# A nanobody against a putative quinol monooxygenase

The starting design is a 116-residue nanobody (VHH) whose three CDR loops rest on a mostly helical surface of its target, a putative quinol monooxygenase from Methylococcaceae. The structures and binding effects described here may be plausible, but all are computed, not measured.

Target sequence: MIELHLLIHLPRRQKRTVLAAFQSLAKWARAEHGCISVELFVAASDPGCLCYVETWKSEAELRQMIRSRHFSQLIALMECASKAPACEFRIIEQTYGLELAAQVRAHRAAEQRLAPGRRPSVGMIFSDNDFNYTNEENKP

Starting design: EVQLVESGGGLVQAGGSLRLSCAASGSVSFVNPMGWYRQAPGKQRVVVASIIGKSFTEYSNSVKGRFTISRDNAKNTVYLQMNSLKPEDTAVYYCWLQDLDRNDYWGQGTQVTVSS

Predicted structure:
């Protein structure tokens, strides 16, 4: 999966028009083949700051979107920004749900039971590997 | 709702120049794609040039280097500067705009005739 991640500060004069344009582009992108999702967020601490996220199934479909009129319209919106926008393409190799947290918490509980009067090793995460802090540098 | 009004067509000798204008009124902004299509007698309407924002222009291969599209966002007006005109440029030229819902709007057309 690949995300287009756009952080933009909306201009005061054009805020309503620019926001409406992002909402429309999101609607159309969601209908495109290979688009997994499009999400639009407003920063809680700065309502002029918008985060626009498109998630695409593959690099090929992302490259097709980048060549399209849709991406030209996104760039035109970026040119309206009151500050230089941040635009990133993020490759998502793996996503874990709450099962990761549950696994980590069970490992911590197991270490606590194993170590009455002993400290857990930093290397014990999922499969054993020495850790953590410890930094033992060694000192040979 | 959008209304498009073209002007600037006419008769010109080959090698000459014309400038077309299209004034857009209604709910229009610079993020709306605008452009020019043309239709020669007996042929389909085809794209000539388009613009998104100030800088994202596209041209058909037959007009590259001869035609220039530009946009005055303060007036919601798009222009087509046509230089080095050829008889094959003879057509009705239509202004085009696409709204945010992807509905297309067209002007009534302006005739361009290039005599040899």
């Amino acid at each position: 999966m690949i995300e287009l991640h756009l952080l933009i500060h909306l201009p005061r004069r054009q805020k309503r028009t620019v926001l409406a344009a992002f909402q429309s582009l999101a609607k159309w992108a969601r209908a495109e083949h290979g688009c997994i999702s499009v999400e639009l967020f407003v920063a809680a601490s700065d309502p002029g700051c918008l985060c626009y996220v498109e998630t695409w199934k593959s690099e090929a479909e992302l490259r097709q979107m980048i060549r399209s009129r849709h991406f030209s319209q996104l760039i035109a919106l970026m040119e309206c920004a009151s500050k230089a926008p941040a635009c990133e393409f993020r490759i998502i190799e793996q996503t874990y749900g709450l099962e990761l947290a549950a696994q980590v918490r069970a490992h911590r509980a197991a270490e606590q039971r194993l170590a009455p009067g002993r400290r857990p090793s930093v290397g014990m995460i999922f499969s054993d590997n020495d850790f953590n802090y410890t930094n033992e540098e060694n000192k040979p | 709702e959008v209304q498009l009004v073209e002007s600037g067509g006419g008769l010109v000798q080959a090698g000459g120049s014309l400038r077309l204008s299209c004034a857009a009124s209604g709910s229009v902004s610079f993020v709306n794609p605008m452009g020019w299509y043309r239709q020669a007698p007996g042929k389909q309407r085809v794209v000539v040039a388009s613009i998104i924002g100030k800088s994202f222009t596209e041209y058909s291969n037959s007009v590259k280097g001869r035609f220039t599209i530009s946009r005055d966002n303060a007036k919601n007006t798009v222009y087509l500067q046509m230089n080095s005109l050829k008889p094959e440029d003879t057509a009705v030229y239509y202004c085009w705009l696409q709204d945010l819902d992807r509905n297309d709007y067209w002007g009534q057309g302006t005739q361009v005739t290039v005599s040899s």

Numbering is sequential along each chain and follows no antibody scheme. CDR1 lies against target Arg69, Gln73, Ala76, Leu77 and Cys80, and CDR2 meets the same helical stretch between Arg69 and Glu79. CDR3 also touches Arg69, but mainly covers target Ala21, Ser24, Lys27, Trp28 and the loop residue Glu32.

Every swap is in the binder. Each variant is built on the incumbent, the best design so far, and its swaps carry forward only if it ranks higher.

## CDR1 and CDR3

Q: Is Pro33→Asp + Leu100→Glu likely to hurt the interaction with the target?

A: Yes, it is predicted to hurt it badly. Pro33 sits against target Arg69 and Gln73. Leu100 touches target Ala21 and Ser24, while its backbone hydrogen-bonds to Ser24 and Trp28. The variant has no reliable pose, perhaps because partly burying carboxylates where nonpolar side chains fit is costly.

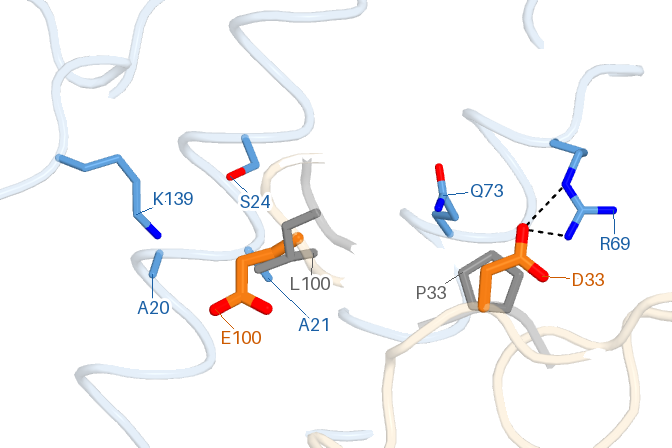
Leu100→Glu and Pro33→Asp, with old side chains gray, new ones orange, and target residues including Ala21, Ser24, Arg69 and Gln73 blue. Only one of the repeated predictions is pictured each time, with dashes for its possible hydrogen bonds; some don't hold up in repeat predictions, and the text doesn't count them.

Q: Does Val31→Ile + Arg102→Phe retain less predicted affinity than the incumbent?

A: Yes, far less. Val31 touches target Leu77 and hydrogen-bonds through its backbone to Gln73. Arg102 lies on target Trp28 and forms a salt bridge with Glu32. Phenylalanine cannot supply that charge, but without a dependable placement, neither swap can be singled out.

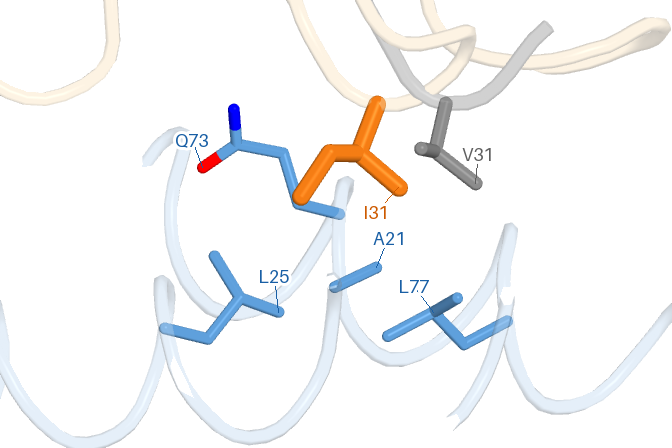
Val31→Ile beside target Ala21, Leu25, Gln73 and Leu77.

Q: Is Val31→Ile + Arg102→Tyr expected to increase affinity?

A: No, a decrease is expected. Arginine's pairing with target Glu32 is again removed, and the binding geometry is uncertain. Only position 102 differs from the previous variant, so tyrosine appears less damaging there than phenylalanine, possibly because its hydroxyl suits polar surroundings.

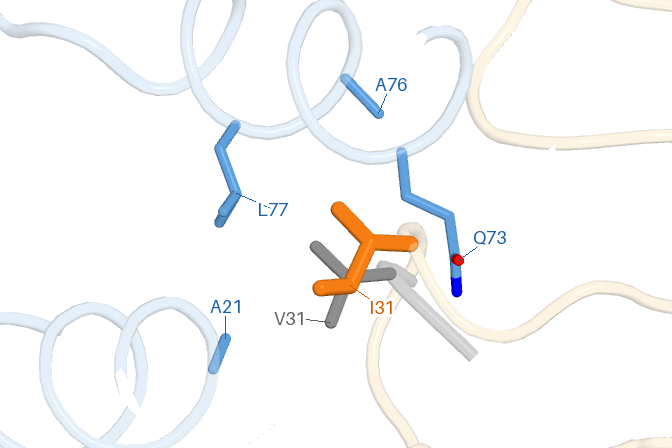
Val31→Ile with target Ala21, Gln73, Ala76 and Leu77.

Q: Is Phe30→Ile + Arg102→Phe predicted to strengthen or weaken binding?

A: It is predicted to weaken it greatly. The swaps remove the ring covering target Ala76 and Cys80 and the charge facing Glu32, and no convincing complex emerges. The recurrence of Arg102 makes its loss a suspect, though the CDR1 swap may contribute.

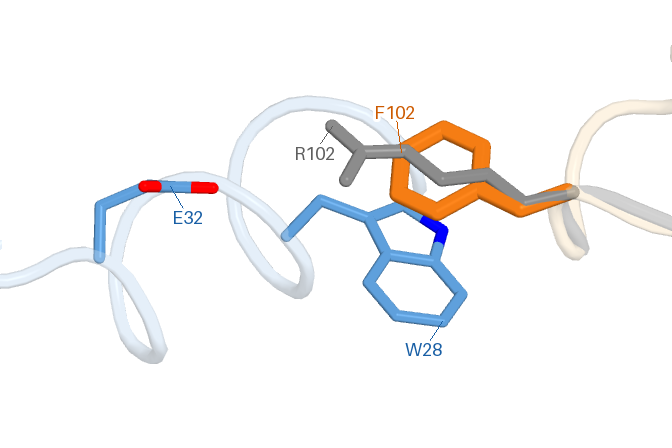
Arg102→Phe, overlaid on the incumbent's pose, near target Trp28 and Glu32.

Q: Briefly: Asp101→Pro + Arg102→Ile and predicted binding?

A: Severely impaired. Asp101 pairs with target Lys27 and Arg102 with target Glu32, and neither replacement can form a salt bridge. Proline may also distort the backbone beside binder Leu100, although the pose is too uncertain to show this.

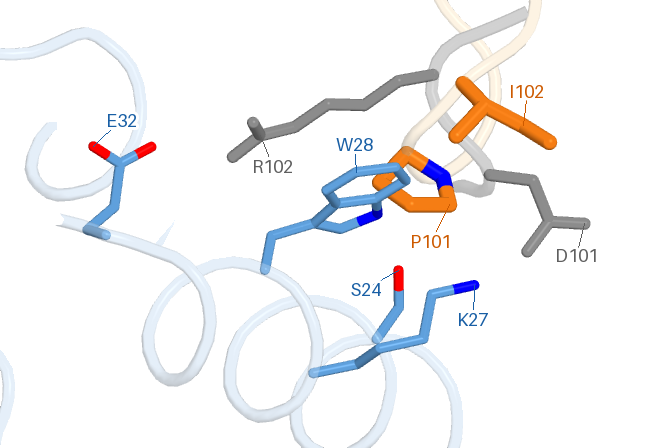
Asp101→Pro and Arg102→Ile, overlaid on the incumbent's pose, with target Ser24, Lys27, Trp28 and Glu32.

## CDR2 and its neighbouring loops

Q: Is Phe56→Trp + Trp96→Ser likely to harm the interaction?

A: Yes, the modelled interaction suffers. Phe56 in CDR2 rests on target Ser72 and Ile75, and Trp96 in CDR3 on target Arg69. The variant cannot be placed reliably. Crowding at position 56 or lost aromatic packing at 96 could each be responsible.

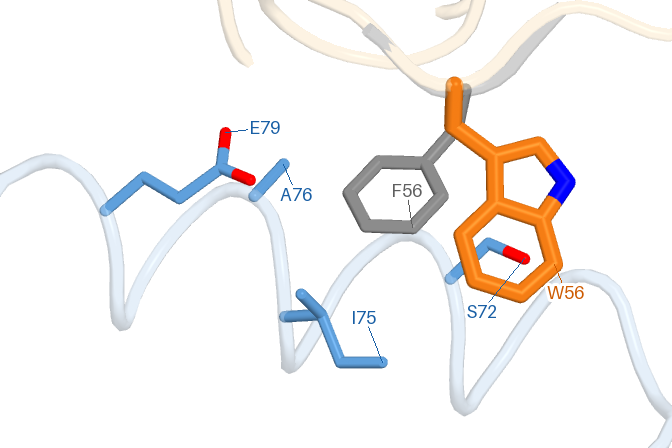
Phe56→Trp, overlaid on the incumbent's pose, beside target Ser72, Ile75, Ala76 and Glu79.

Q: Does Gly53→Gln + Arg102→Gln keep less affinity than the incumbent?

A: Yes, much less is predicted. Gly53 only grazes target Ala76, and a side chain may not fit there. Glutamine at 102 stays polar but lacks the charge that complements target Glu32. Both explanations are tentative, since the new contacts are unresolved.

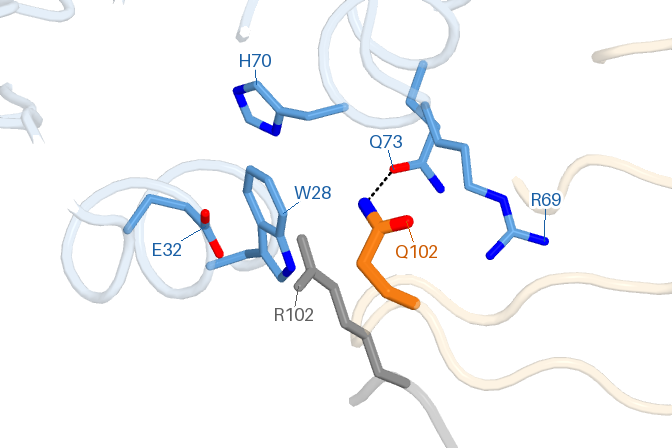
Arg102→Gln with target Trp28, Glu32, Arg69, His70 and Gln73.

Q: Should Phe30→Ser + Leu100→Trp raise affinity?

A: No, a large drop is expected. Serine offers little to replace the ring on target Ala76 and Cys80, while tryptophan may be too bulky for leucine's place against target Ala21 and Ser24. No trustworthy pose distinguishes these possibilities.

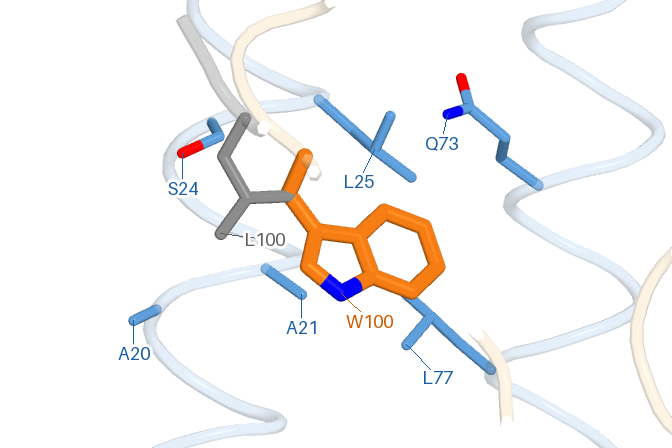
Leu100→Trp among target Ala20, Ala21, Ser24, Leu25, Gln73 and Leu77.

Q: Is Ser29→Asn + Ser55→Arg predicted to strengthen or weaken binding?

A: It is predicted to strengthen it, and this variant becomes the incumbent. Ser29 in CDR1 hardly reaches target Thr17, whereas the longer asparagine hydrogen-bonds to that residue's backbone. In CDR2, Arg55 replaces serine's hydrogen bond to target Glu79 with a salt bridge. Binder Val31 also gains packing against target Gln73. Better reach and charge pairing may both help, but their shares cannot be separated.

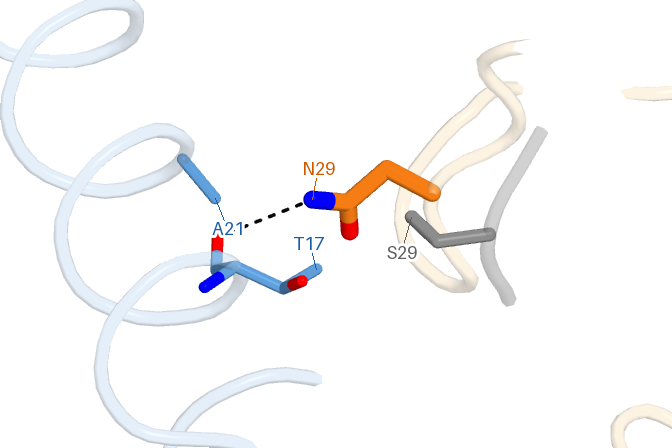
Ser29→Asn beside target Thr17 and Ala21.

Q: In short: Gly53→Pro + Glu58→Asp and computed binding?

A: Greatly impaired. Gly53 and Glu58 merely brush target Ala76 and Arg69, respectively, so these contacts do not explain the loss. The variant's placement is doubtful, and rigid proline may forbid a CDR2 shape that glycine allows.

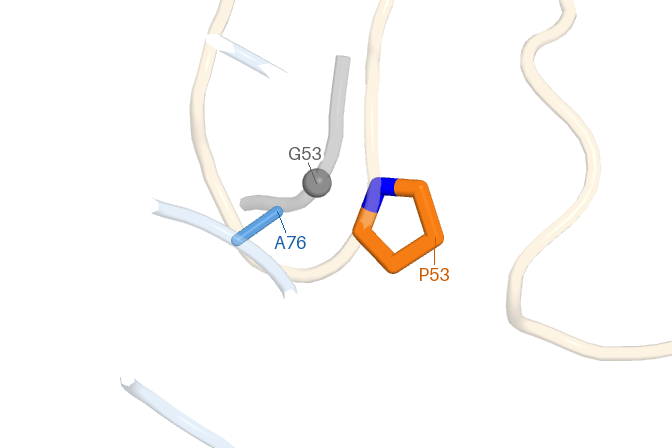
Gly53→Pro next to target Ala76.

Q: Is Arg55→Thr + Leu100→Ile likely to hurt the interaction?

A: Yes, it is predicted to. Thr55 makes a hydrogen bond to target Glu79 in place of the salt bridge. Ile100 keeps the backbone bonds to target Ser24 and Trp28 and still touches Ser24, but trades Ala21 for Ala20. Binder Val31 loses its packing on target Gln73. The missing charge is a plausible cause, though isoleucine's different branching may also matter.

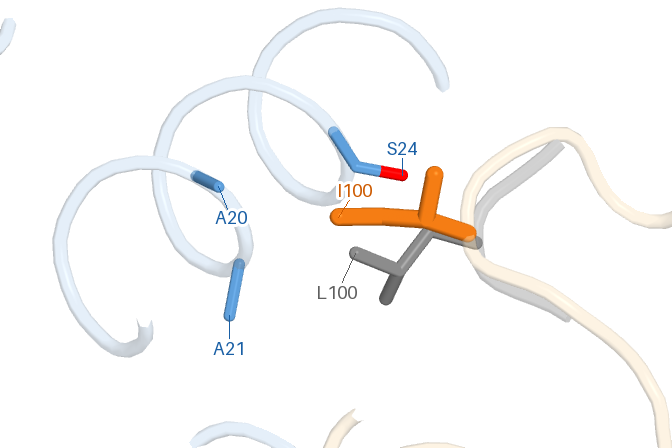
Leu100→Ile against target Ala20, Ala21 and Ser24.

Q: Does Leu100→Val + Arg102→Ile hold less predicted affinity than the incumbent?

A: Yes, far less. In this incumbent, Leu100 meets target Ala21 and Ser24, while Arg102 rests on Trp28 without a steady bridge to Glu32. Shorter, beta-branched side chains may fail to reach these surfaces, and the variant finds no clear binding position.

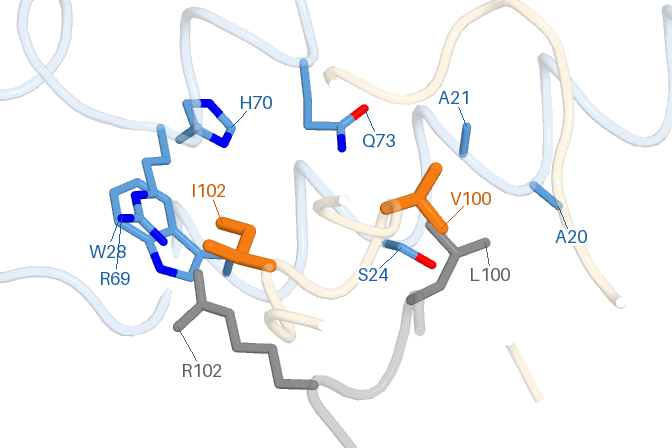
Leu100→Val and Arg102→Ile with target residues including Ala20, Ala21, Ser24 and Trp28.

Q: Is Phe56→Arg + Thr57→Ile expected to increase affinity?

A: Yes, an increase is expected, and both swaps join Asn29 and Arg55 in the incumbent. Arg56 keeps phenylalanine's contact with target Ile75 but loses Ser72. Position 57 has no lasting target contact before or after. The contacts alone do not explain the gain, though extra positive charge near target Glu79 may help.

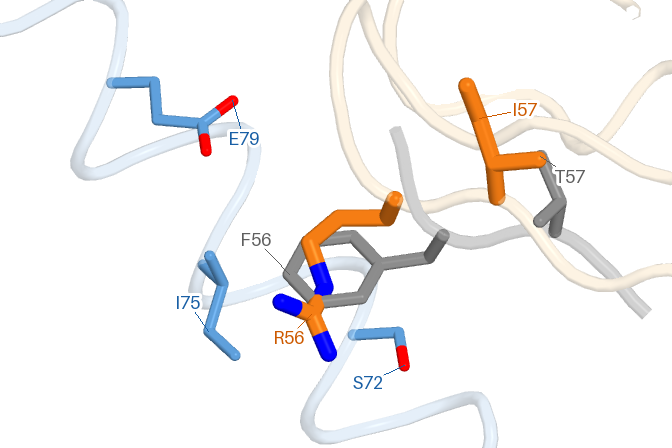
Phe56→Arg and Thr57→Ile with target Ser72, Ile75 and Glu79.

## CDR1 and the surrounding packing

Q: Is Pro33→Ala + Ile52→Val predicted to tighten or loosen binding?

A: It is predicted to loosen it sharply. Pro33 now leans on target Arg69, and Ile52 on Arg69, Ser72 and Gln73. Both swaps trim nonpolar side chains and could leave gaps against the helix, but the resulting pose is too uncertain to confirm that.

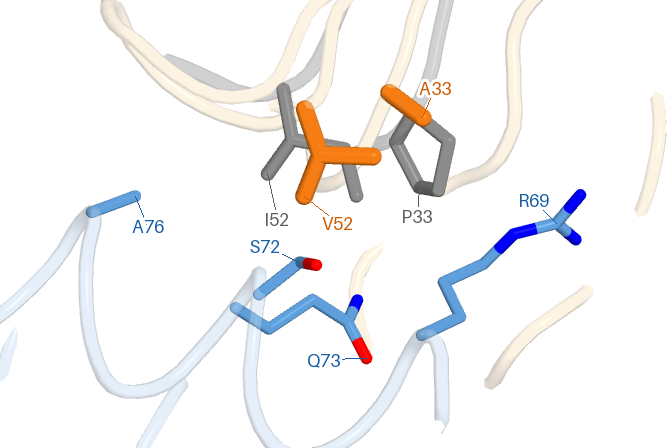
Ile52→Val and Pro33→Ala, overlaid on the incumbent's pose, with target Arg69, Ser72, Gln73 and Ala76.

Q: Briefly: Pro33→Thr + Gly53→Asp and predicted binding?

A: Heavily impaired. The proline ring against target Arg69 goes, an acidic side chain appears by target Ala76, and no reliable complex results. Every replacement so far at either position accompanies a large loss, suggesting that proline and glycine help shape their loops.

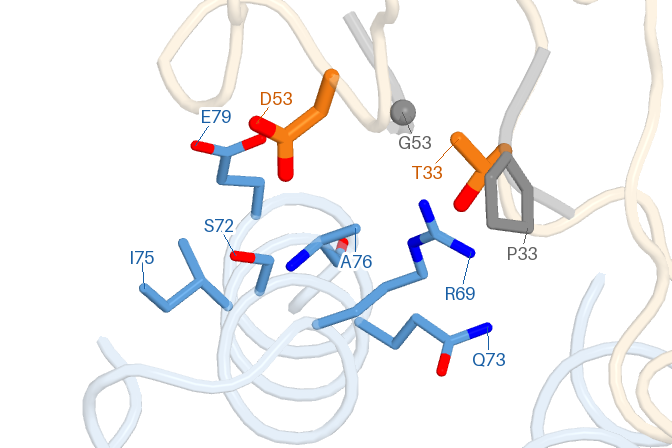
Pro33→Thr and Gly53→Asp, overlaid on the incumbent's pose, with target residues including Arg69, Gln73, Ala76 and Glu79.

Q: Is Asn29→Ser + Arg102→Leu likely to damage the interaction?

A: Yes, severe damage is predicted. The variant gives up the asparagine that reaches the backbone of target Thr17 and the arginine on Trp28, and its pose is unsettled. A positive charge beside an aromatic ring can be favorable, which may explain why no neutral replacement at 102 fares well.

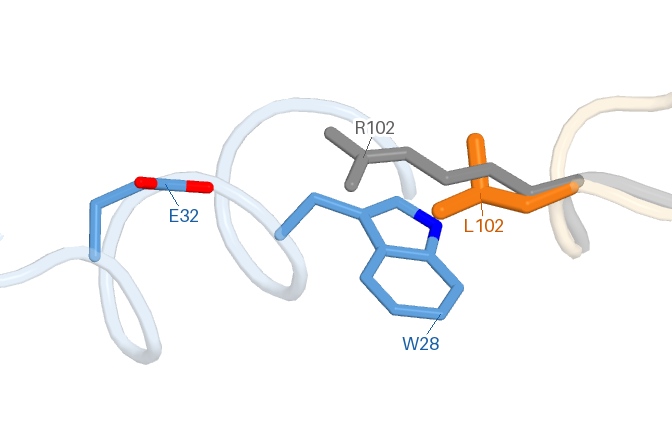
Arg102→Leu, overlaid on the incumbent's pose, near target Trp28 and Glu32.

Q: Does Phe30→Ile + Leu100→Ile retain less modelled affinity than the incumbent?

A: Yes, it retains less. Phe30 here spans target Thr17, Val18, Leu77 and Cys80, whereas Ile30 reaches only Cys80. Ile100 preserves the backbone bonds and the packing on target Ser24 but loses Ala20 and Ala21. Binder Asn29 gains packing on target Thr17, apparently too little to offset the thinner nonpolar contact.

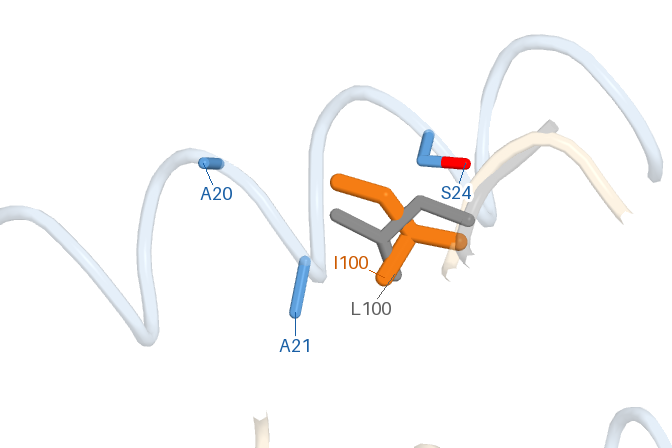
Leu100→Ile beside target Ala20, Ala21 and Ser24.

Q: Is Phe30→Leu + Val31→Ile expected to raise affinity?

A: Yes, a rise is expected, and both swaps are kept. Leu30 settles on target Ala76 and Cys80, covering less than phenylalanine does. Ile31 retains valine's contacts with target Ala21 and Leu77 and its backbone bond to Gln73, and adds packing on Leu25 and Gln73. Elsewhere, binder Ile52 loses target Ser72, and binder Leu100 loses target Ala21. Isoleucine may fill the space between the helices better. If so, the earlier losses with Val31→Ile could reflect the accompanying removal of Arg102, or a need for the smaller neighbour at 30.

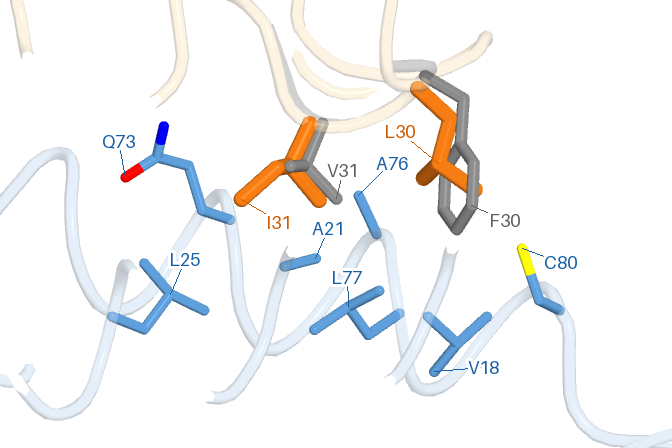
Val31→Ile and Phe30→Leu among target Val18, Ala21, Leu25, Gln73, Ala76, Leu77 and Cys80.

## The whole interface

The best design overall carries Ser29→Asn + Phe30→Leu + Val31→Ile + Ser55→Arg + Phe56→Arg + Thr57→Ile. It ranks far above the start, and in its confidently predicted interface both Arg55 and Arg56 form salt bridges with target Glu79.

Final design: EVQLVESGGGLVQAGGSLRLSCAASGSVNLINPMGWYRQAPGKQRVVVASIIGKRRIEYSNSVKGRFTISRDNAKNTVYLQMNSLKPEDTAVYYCWLQDLDRNDYWGQGTQVTVSS

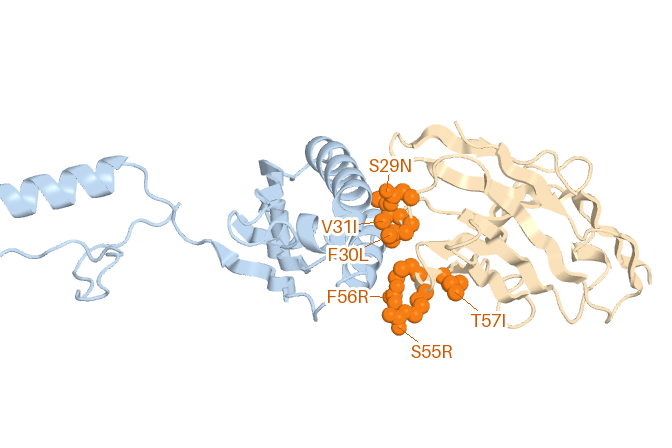
The whole final complex, with the target pale blue, the binder pale orange and side chains that differ from the start as orange spheres.

Because the swaps all come in pairs, preferences at single positions are inferences. The predictions favor a nonpolar centre: binder Leu30 on target Ala76 and Cys80, Ile31 among target Ala21, Leu25, Gln73 and Leu77, and Ile52 on target Arg69 and Gln73. They also favor leucine at binder position 100, with its backbone bonded to target Ser24 and Trp28.

Around that centre, they favor matched polar groups: binder Asn29 for the backbone of target Thr17, arginines at 55 and 56 for target Glu79, Asp101 for target Lys27, and Arg102 for target Trp28.

They disfavor variants that neutralize binder Arg102, replace Pro33 or Gly53, put serine or isoleucine at 30, or change the size, branching or charge of Leu100.